# An antibody at the rim and loops of a bacterial FKBP-type prolyl isomerase

Target, a bacterial FKBP-type peptidyl-prolyl cis-trans isomerase: MTTNPSGLQFEDTEVGTGLEAKAGQRVTVHYTGWLFKNGNKGKKFDSSKDRGDPFRFALGGGEVIRGWDEGVQGMKVGGTRMLVIPADMGYGARGAGGVIPPNATLLFEVELLSV

Starting antibody Fv, VH and VL: VH: EVQLVQSGAEVKKPGASVKVSCKASGYNIYMHKIYWVRQAPGQGLEWIGEILPLVREGNFNEKFKSRATLTVDTSTSTAYLELSSLRSEDTAVYYCARENYIDYWGQGTLVTVSS VL: DIQMTQSPSSLSASVGDRVTITCKASQNIDSELAWFQQKPGKAPKGLIRSASTLYSGVPSRFSGSGSGTDFTLTISSLQPEDFATYYCQQGYSKPLTFGQGTKVEIK

Predicted complex (target, then binder):
């Protein structure tokens, strides 16, 4: 795991061979998100694969949480990256209802499909 | 450009319900919280609650928890506030807003509760 | 609930004046404080988040400071368009709460 100054951690589980994702591009991904506690994958809270629809967004444009806008940059098409996102780059002290607890660390598996 | 456009003004009788819509455009709403505040005539701002479309759950001000329902339809990029058992003190302008990077607000929806 | 108390409730000032508005939280909120501007008949507009970070497009004459329980919004040189009511808001814990507002009138 690489740790950025922001506290974001990431690791490429597969390095892609295609174009690199850069801020300003619209990117398409598949992802799965889990709660992350004490270094362990916890409860899954979302996956684009469950819907069968890849997720598309403007990278660096504030369309996603800060952890994604920082963490997806530098991925190459065909690659898969794990992101460990601290709460201040995710959903913060308030979380989201009963699904994302206060101050939750999030784990995402992100597969870059196109740029 | 990011926009939040709310439904038009409503006049209701005590005991009725109101459903205010907030349509987002210019960004993907999925990963950002939408929060709702209201402002009674001549008064300050009061937070009602928030919802995260990604998990379709959020946090509520306990004052409203029994009467307020927050929902989101991601296919139409629209968030909704429904407030039931209306009373005259619920007369206010109701605002939706996006949390996170950039502060965007809807134009407001006046709800008047009178006999 | 965390109570947010603003001072003053209203003030009058001349164009060019330095204006200071304070906000006190009833308990520690770290730097989880935002400032909003609201003009009559309009939605609020975000000025500052995280106590001191300006939102994009906000003029540099606005600044924020503080942490813990005591926070300050400063307008270094008041302009005619700054006539408005200003609100602080804590984002530390639910329910989110606002100060009662400070009305700034331009003479």
């Amino acid at each position: 795991m690489t740790t950025n100054p922001s506290g974001l951690q990431f690791e490429d589980t597969e390095v892609g061979t295609g174009l690199e994702a850069k801020a300003g591009q619209r990117v398409t991904v598949h992802y799965t998100g889990w709660l992350f506690k004490n270094g362990n994958k916890g409860k899954k809270f979302d996956s684009s694969k469950d819907r069968g629809d890849p997720f598309r967004f403007a990278l660096g444009g504030g369309e996603v949480i800060r952890g994604w806008d920082e963490g997806v940059q530098g991925m190459k098409v065909g690659g898969t990256r794990m992101l460990v996102i601290p709460a201040d780059m995710g959903y913060g002290a308030r979380g989201a209802g009963g699904v994302i607890p206060p101050n939750a660390t999030l784990l995402f598996e992100v597969e870059l499909l196109s740029v | 450009e990011v926009q939040l456009v709310q439904s038009g003004a409503e006049v209701k009788k005590p005991g009725a319900s109101v459903k205010v819509s907030c349509k987002a455009s210019g960004y993907n709403i999925y990963m950002h919280k939408i929060y709702w505040v209201r402002q009674a005539p001549g008064q300050g701002l009061e937070w009602i609650g928030e919802i995260l479309p990604l998990v379709r759950e959020g946090n509520f001000n306990e004052k409203f928890k029994s009467r307020a329902t927050l929902t989101v339809d991601t296919s139409t990029s629209t968030a909704y506030l429904e407030l039931s058992s209306l009373r005259s003190e619920d007369t206010a302008v109701y605002y939706c807003a996006r949390e996170n990077y950039i502060d965007y607000w809807g134009q407001g929806t006046l709800v008047t509760v009178s006999s | 609930d965390i109570q947010m108390t603003q001072s003053p409730s209203s003030l009058s000032a001349s164009v060019g004046d330095r204006v200071t508005i304070t906000c006190k939280a009833s308990q520690n909120i770290d730097s989880e404080l935002a400032w909003f501007q609201q003009k009559p008949g309009k939605a609020p507009k975000g000025l500052i988040r995280s106590a001191s970070t300006l939102y994009s497009g906000v003029p540099s004459r606005f600044s924020g400071s503080g942490s813990g329980t005591d926070f300050t919004l400063t307008i270094s040189s008041l302009q005619p368009e700054d006539f408005a009511t200003y609100y602080c808001q804590q984002g530390y814990s639910k329910p989110l709460t606002f100060g009662q507002g400070t009305k700034v009138e331009i003479k």

Enzymes of this family speed the cis-trans isomerization of peptide bonds that precede proline. Residues are numbered sequentially along each chain, so antibody positions may differ from the usual schemes. Structures and rankings here all come from computation, and nothing below has been measured at the bench.

## The site on the enzyme

The antibody covers a surface of mixed character. One part is nonpolar and largely aromatic: the target's Tyr31, Phe45, Phe55, Val64, Ile65, Trp68 and Tyr91. Around it lie charged residues, chiefly Asp46, Arg51, Arg66, Asp69 and Arg94. Two glycine-rich loops complete the site, one at residues 60 to 65 and the other at 93 to 100, and both offer backbone groups for hydrogen bonding.

In the starting model, VH does most of the work. Tyr30 and Met31 in CDR-H1 lie against Phe55, and His32 hydrogen-bonds to the backbone of Gly62 and Glu63. In CDR-H2, Leu52, Leu54 and Val55 cover nonpolar surface. VH Glu50 and Glu99 both form salt bridges with the target's Arg94, and VL approaches the same arginine through Gly91 and Leu96 in CDR-L3.

## CDR-H2 along the 93 to 100 loop

The first candidate carries two replacements in VH, glycine 58 to histidine and asparagine 59 to serine. It ranks lower than the starting design, which remains the template. Both positions are in CDR-H2, near the target's Ala96 and Gly97. In the template Gly58 makes no steady contact and Asn59 only grazes those two residues; after the change, neither position holds on to the target. The whole antibody also settles differently, and VH Glu57, Asn100 and Tyr101 pick up new contacts with Gly97, the backbone of Val64 and Asp69. Those gains do not bring a better ranking, and because the replacements came together, neither can be singled out.

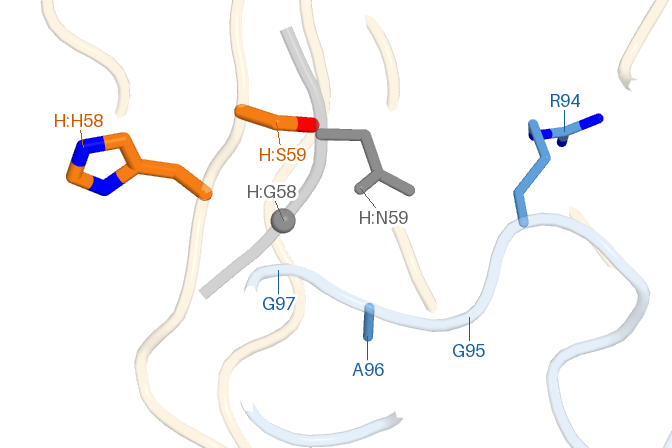
Close-up of VH glycine 58 to histidine and asparagine 59 to serine near the target's Arg94, Gly95, Ala96 and Gly97, with old side chains in gray, new ones in orange and target residues in blue. Here and below, any dashes link polar atoms that lie close in one sampled model; the description keeps to bonds found in a majority of the models.

Next comes a single replacement in the same loop, VH glutamate 57 to serine, and this candidate ranks far lower. The template stays as it was. Glu57 hydrogen-bonds to the backbone of the target's Gly98 and rests against Val99. With serine, the prediction no longer settles on a dependable arrangement of the two proteins, so its contacts cannot be read. Serine is shorter and uncharged, and probably cannot replace what glutamate does here.

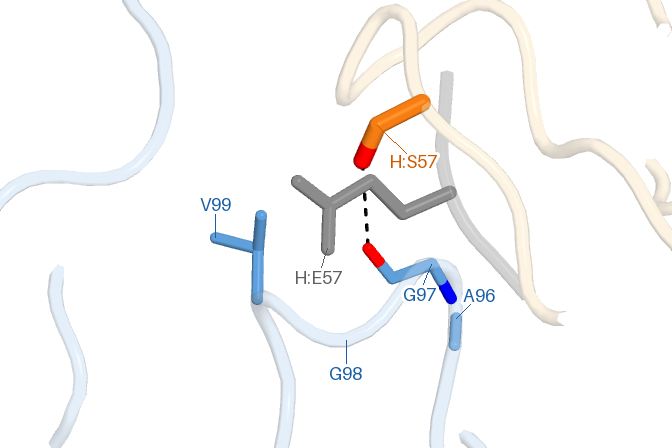
Close-up of VH glutamate 57 to serine, with the target's Ala96, Gly97, Gly98 and Val99.

## CDR-L3 beside Arg94

Attention moves to VL, where serine 93 becomes glycine and lysine 94 becomes isoleucine. This candidate ranks far higher and becomes the template, so both replacements are carried forward. Neither original side chain has a steady contact with the target. Afterwards Ile94 lies against the target's Arg94, while Gly93 brushes it lightly. Across the interface, VH Tyr101 gains hydrogen bonds to the backbone of Gly62 and to Asp69. Taking a positively charged lysine away from the neighborhood of an arginine may help, but the two replacements arrive together and the gain cannot be divided between them.

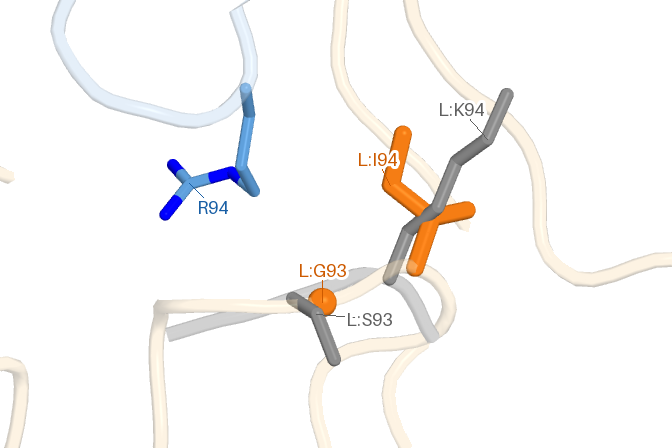
Close-up of VL lysine 94 to isoleucine and serine 93 to glycine, with the target's Arg94.

The following candidate changes the new VL glycine 93 to aspartate. It ranks lower, and glycine stays. One might expect a negative charge to be welcome near the target's Arg94, yet the modelled aspartate makes no steady contact with it, and even the light touch made by glycine is gone. The contacts do not show why the loss goes beyond that.

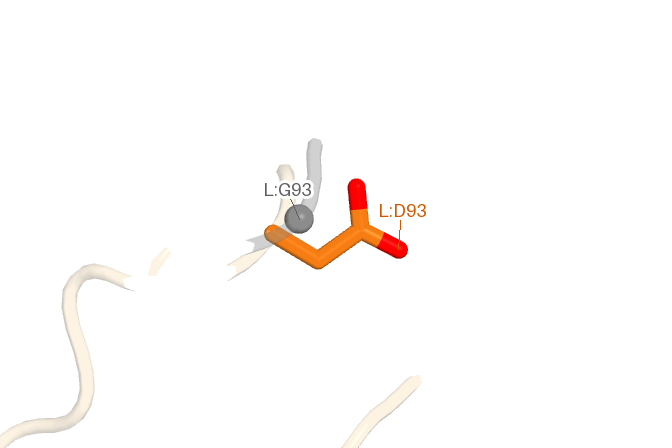
Close-up of VL glycine 93 to aspartate, where no target residue lies close enough to be drawn.

## Gly58 in CDR-H2 and Tyr30 in CDR-H1

VH position 58 now changes by itself, glycine 58 to glutamine. The candidate ranks far lower, and the template keeps its glycine. In the current template, the backbone of Gly58 hydrogen-bonds with the backbone of the target's Gly97. Glutamine leaves the model without a trustworthy binding arrangement. A likely reason is size: glutamine brings a long side chain to a place where the antibody had none.

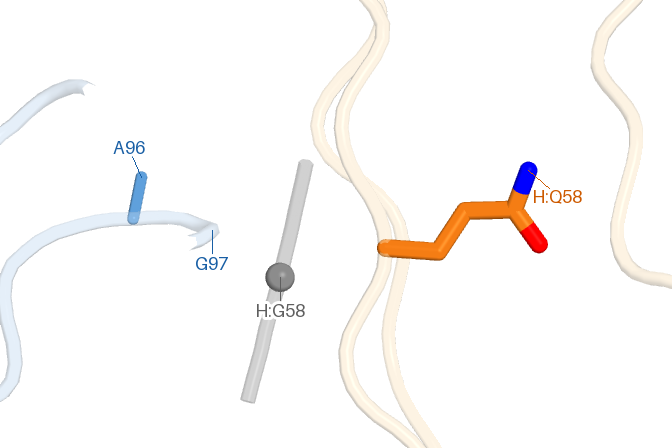
Close-up of VH glycine 58 to glutamine, with the target's Ala96 and Gly97.

In CDR-H1, tyrosine 30 to tryptophan gives a VH candidate that ranks about level with the template, which is left unchanged. Tyr30 hydrogen-bonds to the target's Asp46 and Arg51 and lies against both of them and Phe55. Tryptophan keeps the same neighbors and the hydrogen bond to Asp46, but exchanges the one to Arg51 for one to Tyr31. One large aromatic side chain stands in for another, which fits the lack of any real change.

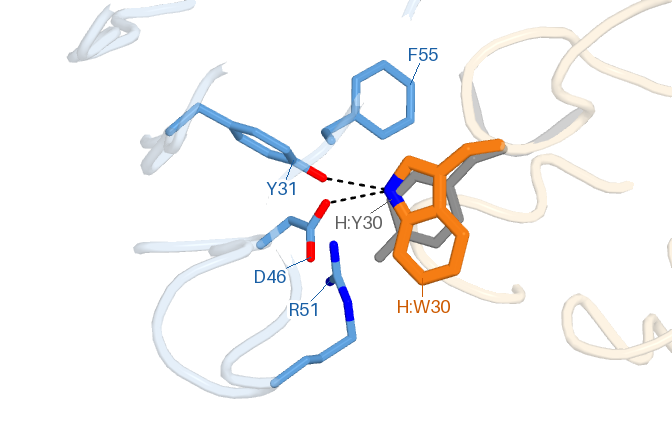
Close-up of VH tyrosine 30 to tryptophan, with the target's Tyr31, Asp46, Arg51 and Phe55.

The same position then takes a very different side chain, tyrosine 30 to lysine. Again the ranking hardly moves, and tyrosine remains in the template. Lysine forms a salt bridge with Asp46 and still rests against Phe55, but its positive charge sits close to that of Arg51. Nearby, VH Leu54 gains contacts with the target's Tyr31 and Tyr91. Attraction to the aspartate and repulsion from the arginine may roughly offset each other.

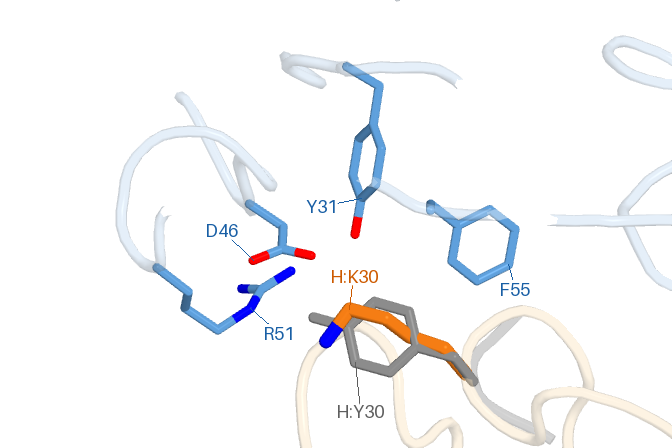
Close-up of VH tyrosine 30 to lysine, with the target's Tyr31, Asp46, Arg51 and Phe55.

## CDR-H3 and CDR-L3 on either side of the site

One candidate joins a replacement in each chain, VH isoleucine 102 to threonine and VL isoleucine 94 to serine. It ranks lower, so both isoleucines stay. VH Ile102, in CDR-H3, grazes the target's Gly61 and Gly62, and threonine loses that touch. VL Ile94 lies against Arg94, where serine makes only fleeting contact. VH Tyr101 also loses its hydrogen bonds to Asp69 and the backbone of Gly62. Both replacements trade a nonpolar side chain for a smaller polar one, which may weaken the predicted fit, though their separate shares are unknown.

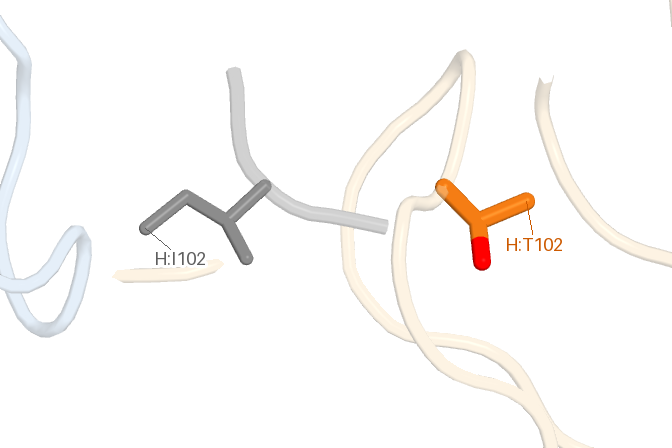
Close-up of VH isoleucine 102 to threonine, with the old binder laid onto the new pose and no target residue close enough to be drawn.

Still in CDR-L3, VL leucine 96 to valine produces a candidate that ranks far higher. It becomes the template, and valine is carried forward. Both side chains are nonpolar, and both lie against the target's Arg94. Elsewhere the model actually loses contacts: VH Met31 no longer rests on Ile65, and VH His32 gives up its hydrogen bond to the backbone of Glu63. The listed contacts therefore do not explain the size of this gain. Valine is slightly smaller than leucine, and a better fit is possible but not shown.

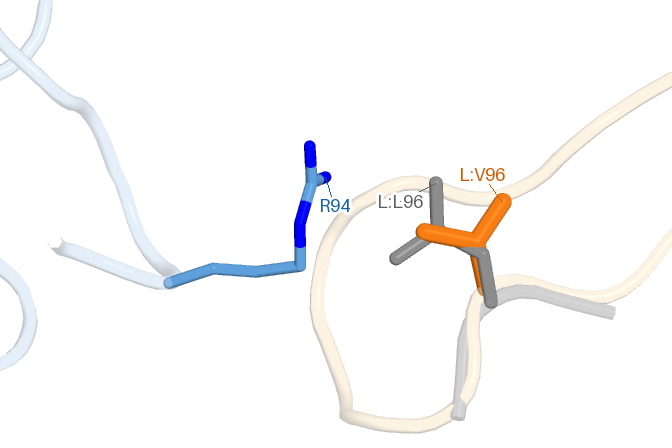
Close-up of VL leucine 96 to valine, with the target's Arg94.

## CDR-H2 and Lys33 over the nonpolar patch

With VL Val96 in place, VH leucine 54 to serine yields a candidate that ranks about the same as the template, and leucine is kept. Leu54 covers the target's Phe45 and Asp46, whereas serine makes only slight contact with Asp46 and Tyr91. The neighboring VH Val55 also loses its contacts with Phe45 and Ile100. On size and polarity one would expect a penalty, so the contacts do not account for the level result.

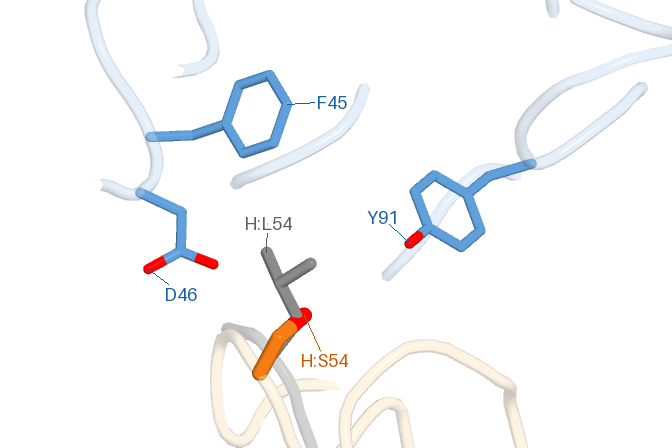
Close-up of VH leucine 54 to serine, with the target's Phe45, Asp46 and Tyr91.

One position along, VH valine 55 to aspartate gives a candidate that ranks far lower, and valine stays. Val55 rests against the target's Phe45, Val99 and Ile100. Aspartate gives up Phe45 and Ile100, though it reaches Ala96 and Gly97 and hydrogen-bonds to the backbone of Gly98 and Val99. Around it, Glu57 loses its contact with Val99, and the hydrogen bonds from Gly58 and Asn59 to the 93 to 100 loop disappear. A charged side chain probably suits this nonpolar surface badly, and the new hydrogen bonds do not make up for it.

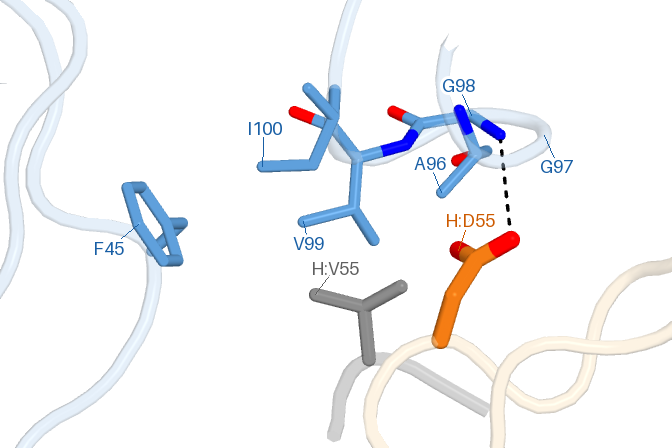
Close-up of VH valine 55 to aspartate, with the target's Phe45, Ala96, Gly97, Gly98, Val99 and Ile100.

In CDR-H1, VH lysine 33 to glutamine also gives a candidate that ranks far lower, leaving the template with lysine. Lys33 rests against the target's Tyr91 and hydrogen-bonds to the backbone of Gly95, despite having the positive charge of Arg94 close by. Glutamine keeps the hydrogen bond and removes the repulsion, but loses Tyr91. The lost contact with that aromatic ring may matter more than relief from the like charge.

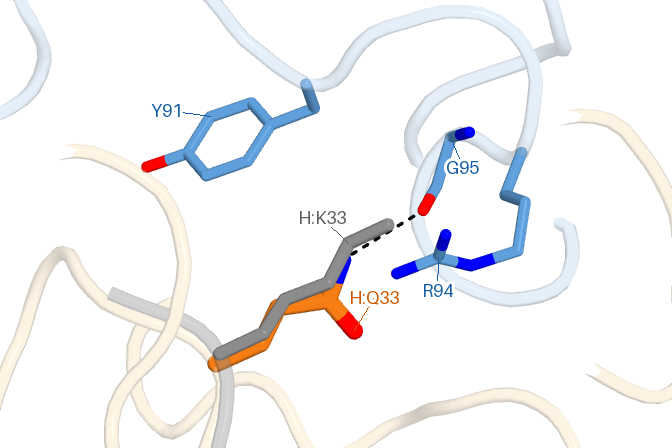
Close-up of VH lysine 33 to glutamine, with the target's Tyr91, Arg94 and Gly95.

## The VL edge and the tip of CDR-H3

On the VL side, tyrosine 92 to histidine leaves the ranking about where it was, and tyrosine is retained. Both side chains make only glancing contact with the target's Ala93 and Arg94. VL Glu32 loses its contact with Ala93, apparently at little cost. A position so lightly engaged would be expected to tolerate exchange.

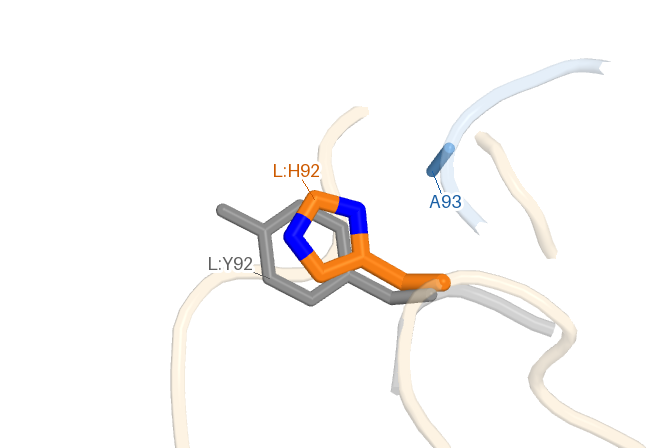
Close-up of VL tyrosine 92 to histidine, with the target's Ala93.

In CDR-H3, VH tyrosine 101 to phenylalanine gives a candidate that ranks lower, and tyrosine stays in the template. Tyr101 lies against the target's Gly62 and Arg66 and hydrogen-bonds to Asp69. Phenylalanine differs only in lacking the hydroxyl group, yet in the model it makes no steady contact at all. Losing the hydroxyl, and with it the bond to Asp69, is the likeliest reason. His32 recovers a hydrogen bond to the backbone of Glu63, which does not rescue the ranking.

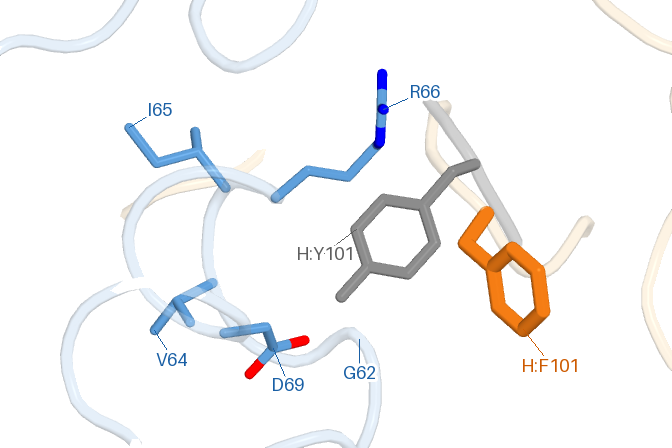
Close-up of VH tyrosine 101 to phenylalanine, with the target's Gly62, Val64, Ile65, Arg66 and Asp69.

VL arginine 49 to asparagine, a framework replacement, also ranks lower, so arginine is kept. Arg49 sits near the target's Arg66, an apparently unfavorable pairing of like charges. Asparagine ends that pairing and makes no steady contact of its own. Simple charge reasoning would predict an improvement, so the contacts leave this result unexplained.

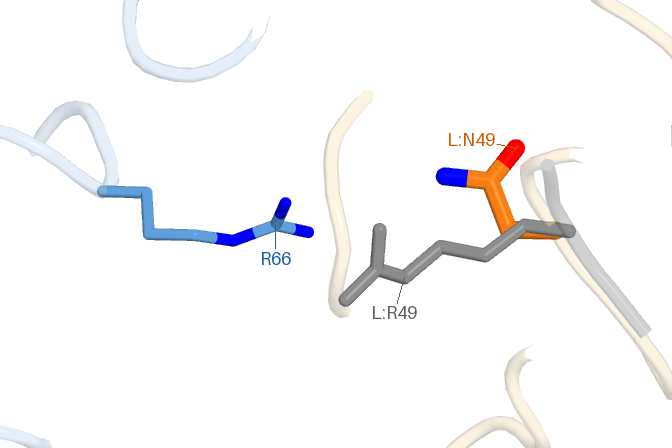
Close-up of VL arginine 49 to asparagine, with the target's Arg66.

Back in CDR-H3, VH asparagine 100 to arginine gives another candidate that ranks lower, and asparagine remains. Neither side chain has a steady contact with the target in these models. The replacement does add positive charge to an antibody facing Arg66 and Arg94, which may be unfavorable.

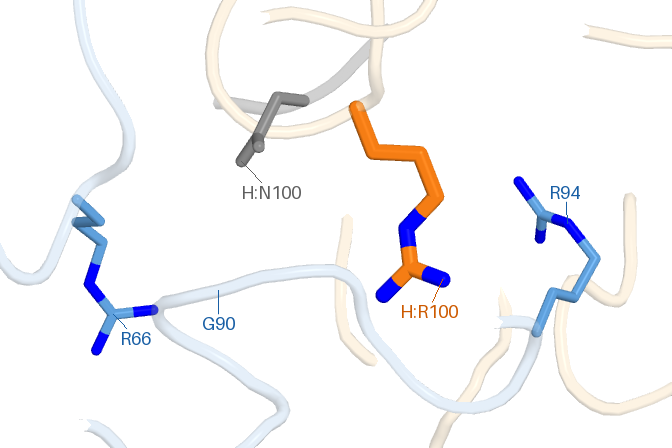
Close-up of VH asparagine 100 to arginine, with the target's Arg66, Gly90 and Arg94.

## CDR-H1 against the 60 to 65 loop

VH histidine 32 to leucine gives a candidate that ranks higher, and leucine enters the template. His32 hydrogen-bonds to the backbone of the target's Gly62 and Val64 and rests on Glu63 and Val64. Leucine gives up those hydrogen bonds but keeps both neighbors and adds Ile65. Meanwhile VH Asn100 begins to hydrogen-bond to the backbone of Gly62 and Val64, the same two residues that histidine had served. A nonpolar side chain plausibly suits Val64 and Ile65 better.

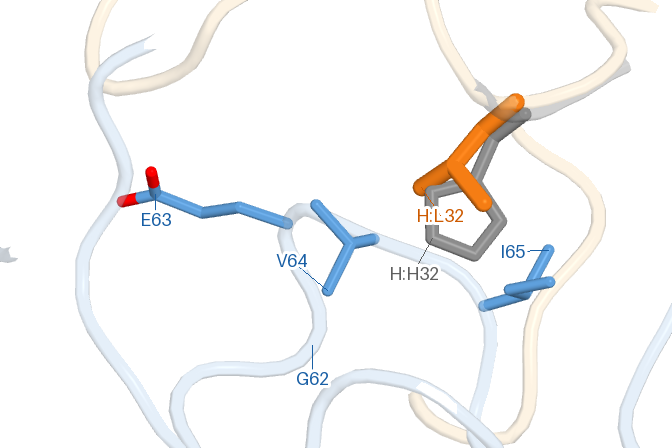
Close-up of VH histidine 32 to leucine, with the target's Gly62, Glu63, Val64 and Ile65.

## The assembled interface

That candidate is the best design overall. It differs from the start by leucine at VH 32 and by glycine, isoleucine and valine at VL 93, 94 and 96, and it ranks far higher than the starting design. Its interface is predicted with confidence.

Final antibody Fv, VH and VL: VH: EVQLVQSGAEVKKPGASVKVSCKASGYNIYMLKIYWVRQAPGQGLEWIGEILPLVREGNFNEKFKSRATLTVDTSTSTAYLELSSLRSEDTAVYYCARENYIDYWGQGTLVTVSS VL: DIQMTQSPSSLSASVGDRVTITCKASQNIDSELAWFQQKPGKAPKGLIRSASTLYSGVPSRFSGSGSGTDFTLTISSLQPEDFATYYCQQGYGIPVTFGQGTKVEIK

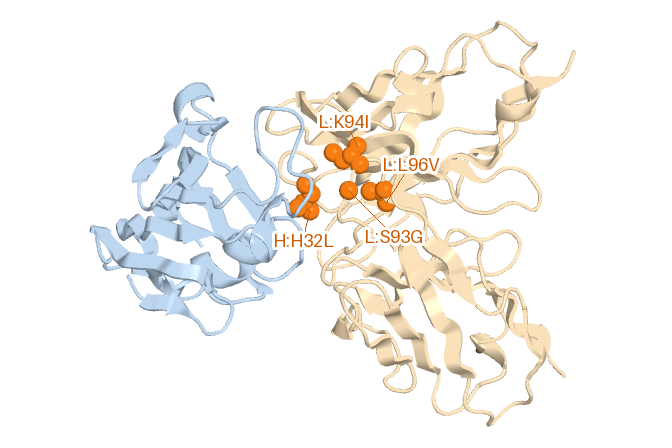
The whole final complex, with the target in pale blue, the binder in pale orange and the side chains that differ from the start shown as orange spheres.

## What this target wants from a binder

The predictions favor a VH that fills the nonpolar surface and grips the loops around it. Position 55 should stay nonpolar, since aspartate there ranks far lower. At position 32, leucine is preferred to histidine beside Val64 and Ile65. Lysine is worth keeping at 33, glutamate at 57 and tyrosine, with its hydroxyl, at 101. Position 58 favors glycine: glutamine alone ranks far lower, and histidine also ranks lower, though it was tried only alongside a change at 59. At position 100, asparagine is favored over arginine.

Arg94 is the target's central charged residue. VH Glu50 and Glu99 form salt bridges with it in both the starting and final models, which argues for keeping them, although neither was varied. On the VL side, the predictions favor small or nonpolar side chains around this arginine: glycine at 93, isoleucine at 94 and valine at 96. The evidence is firmest for valine, which was tested alone. Glycine and isoleucine arrived together, and although aspartate at 93 ranks lower, the original serine was never retested there by itself. Arginine at VL 49 also seems worth keeping, for reasons the contacts do not reveal.

Some positions leave room for other goals. VH 30 accepts tyrosine, tryptophan or lysine, VH 54 accepts leucine or serine, and VL 92 accepts tyrosine or histidine, all with little predicted effect. What the predictions advise against is a charged side chain on the nonpolar patch, a long one at VH 58, and the assumption that a new hydrogen bond will repay the loss of a well-fitted contact.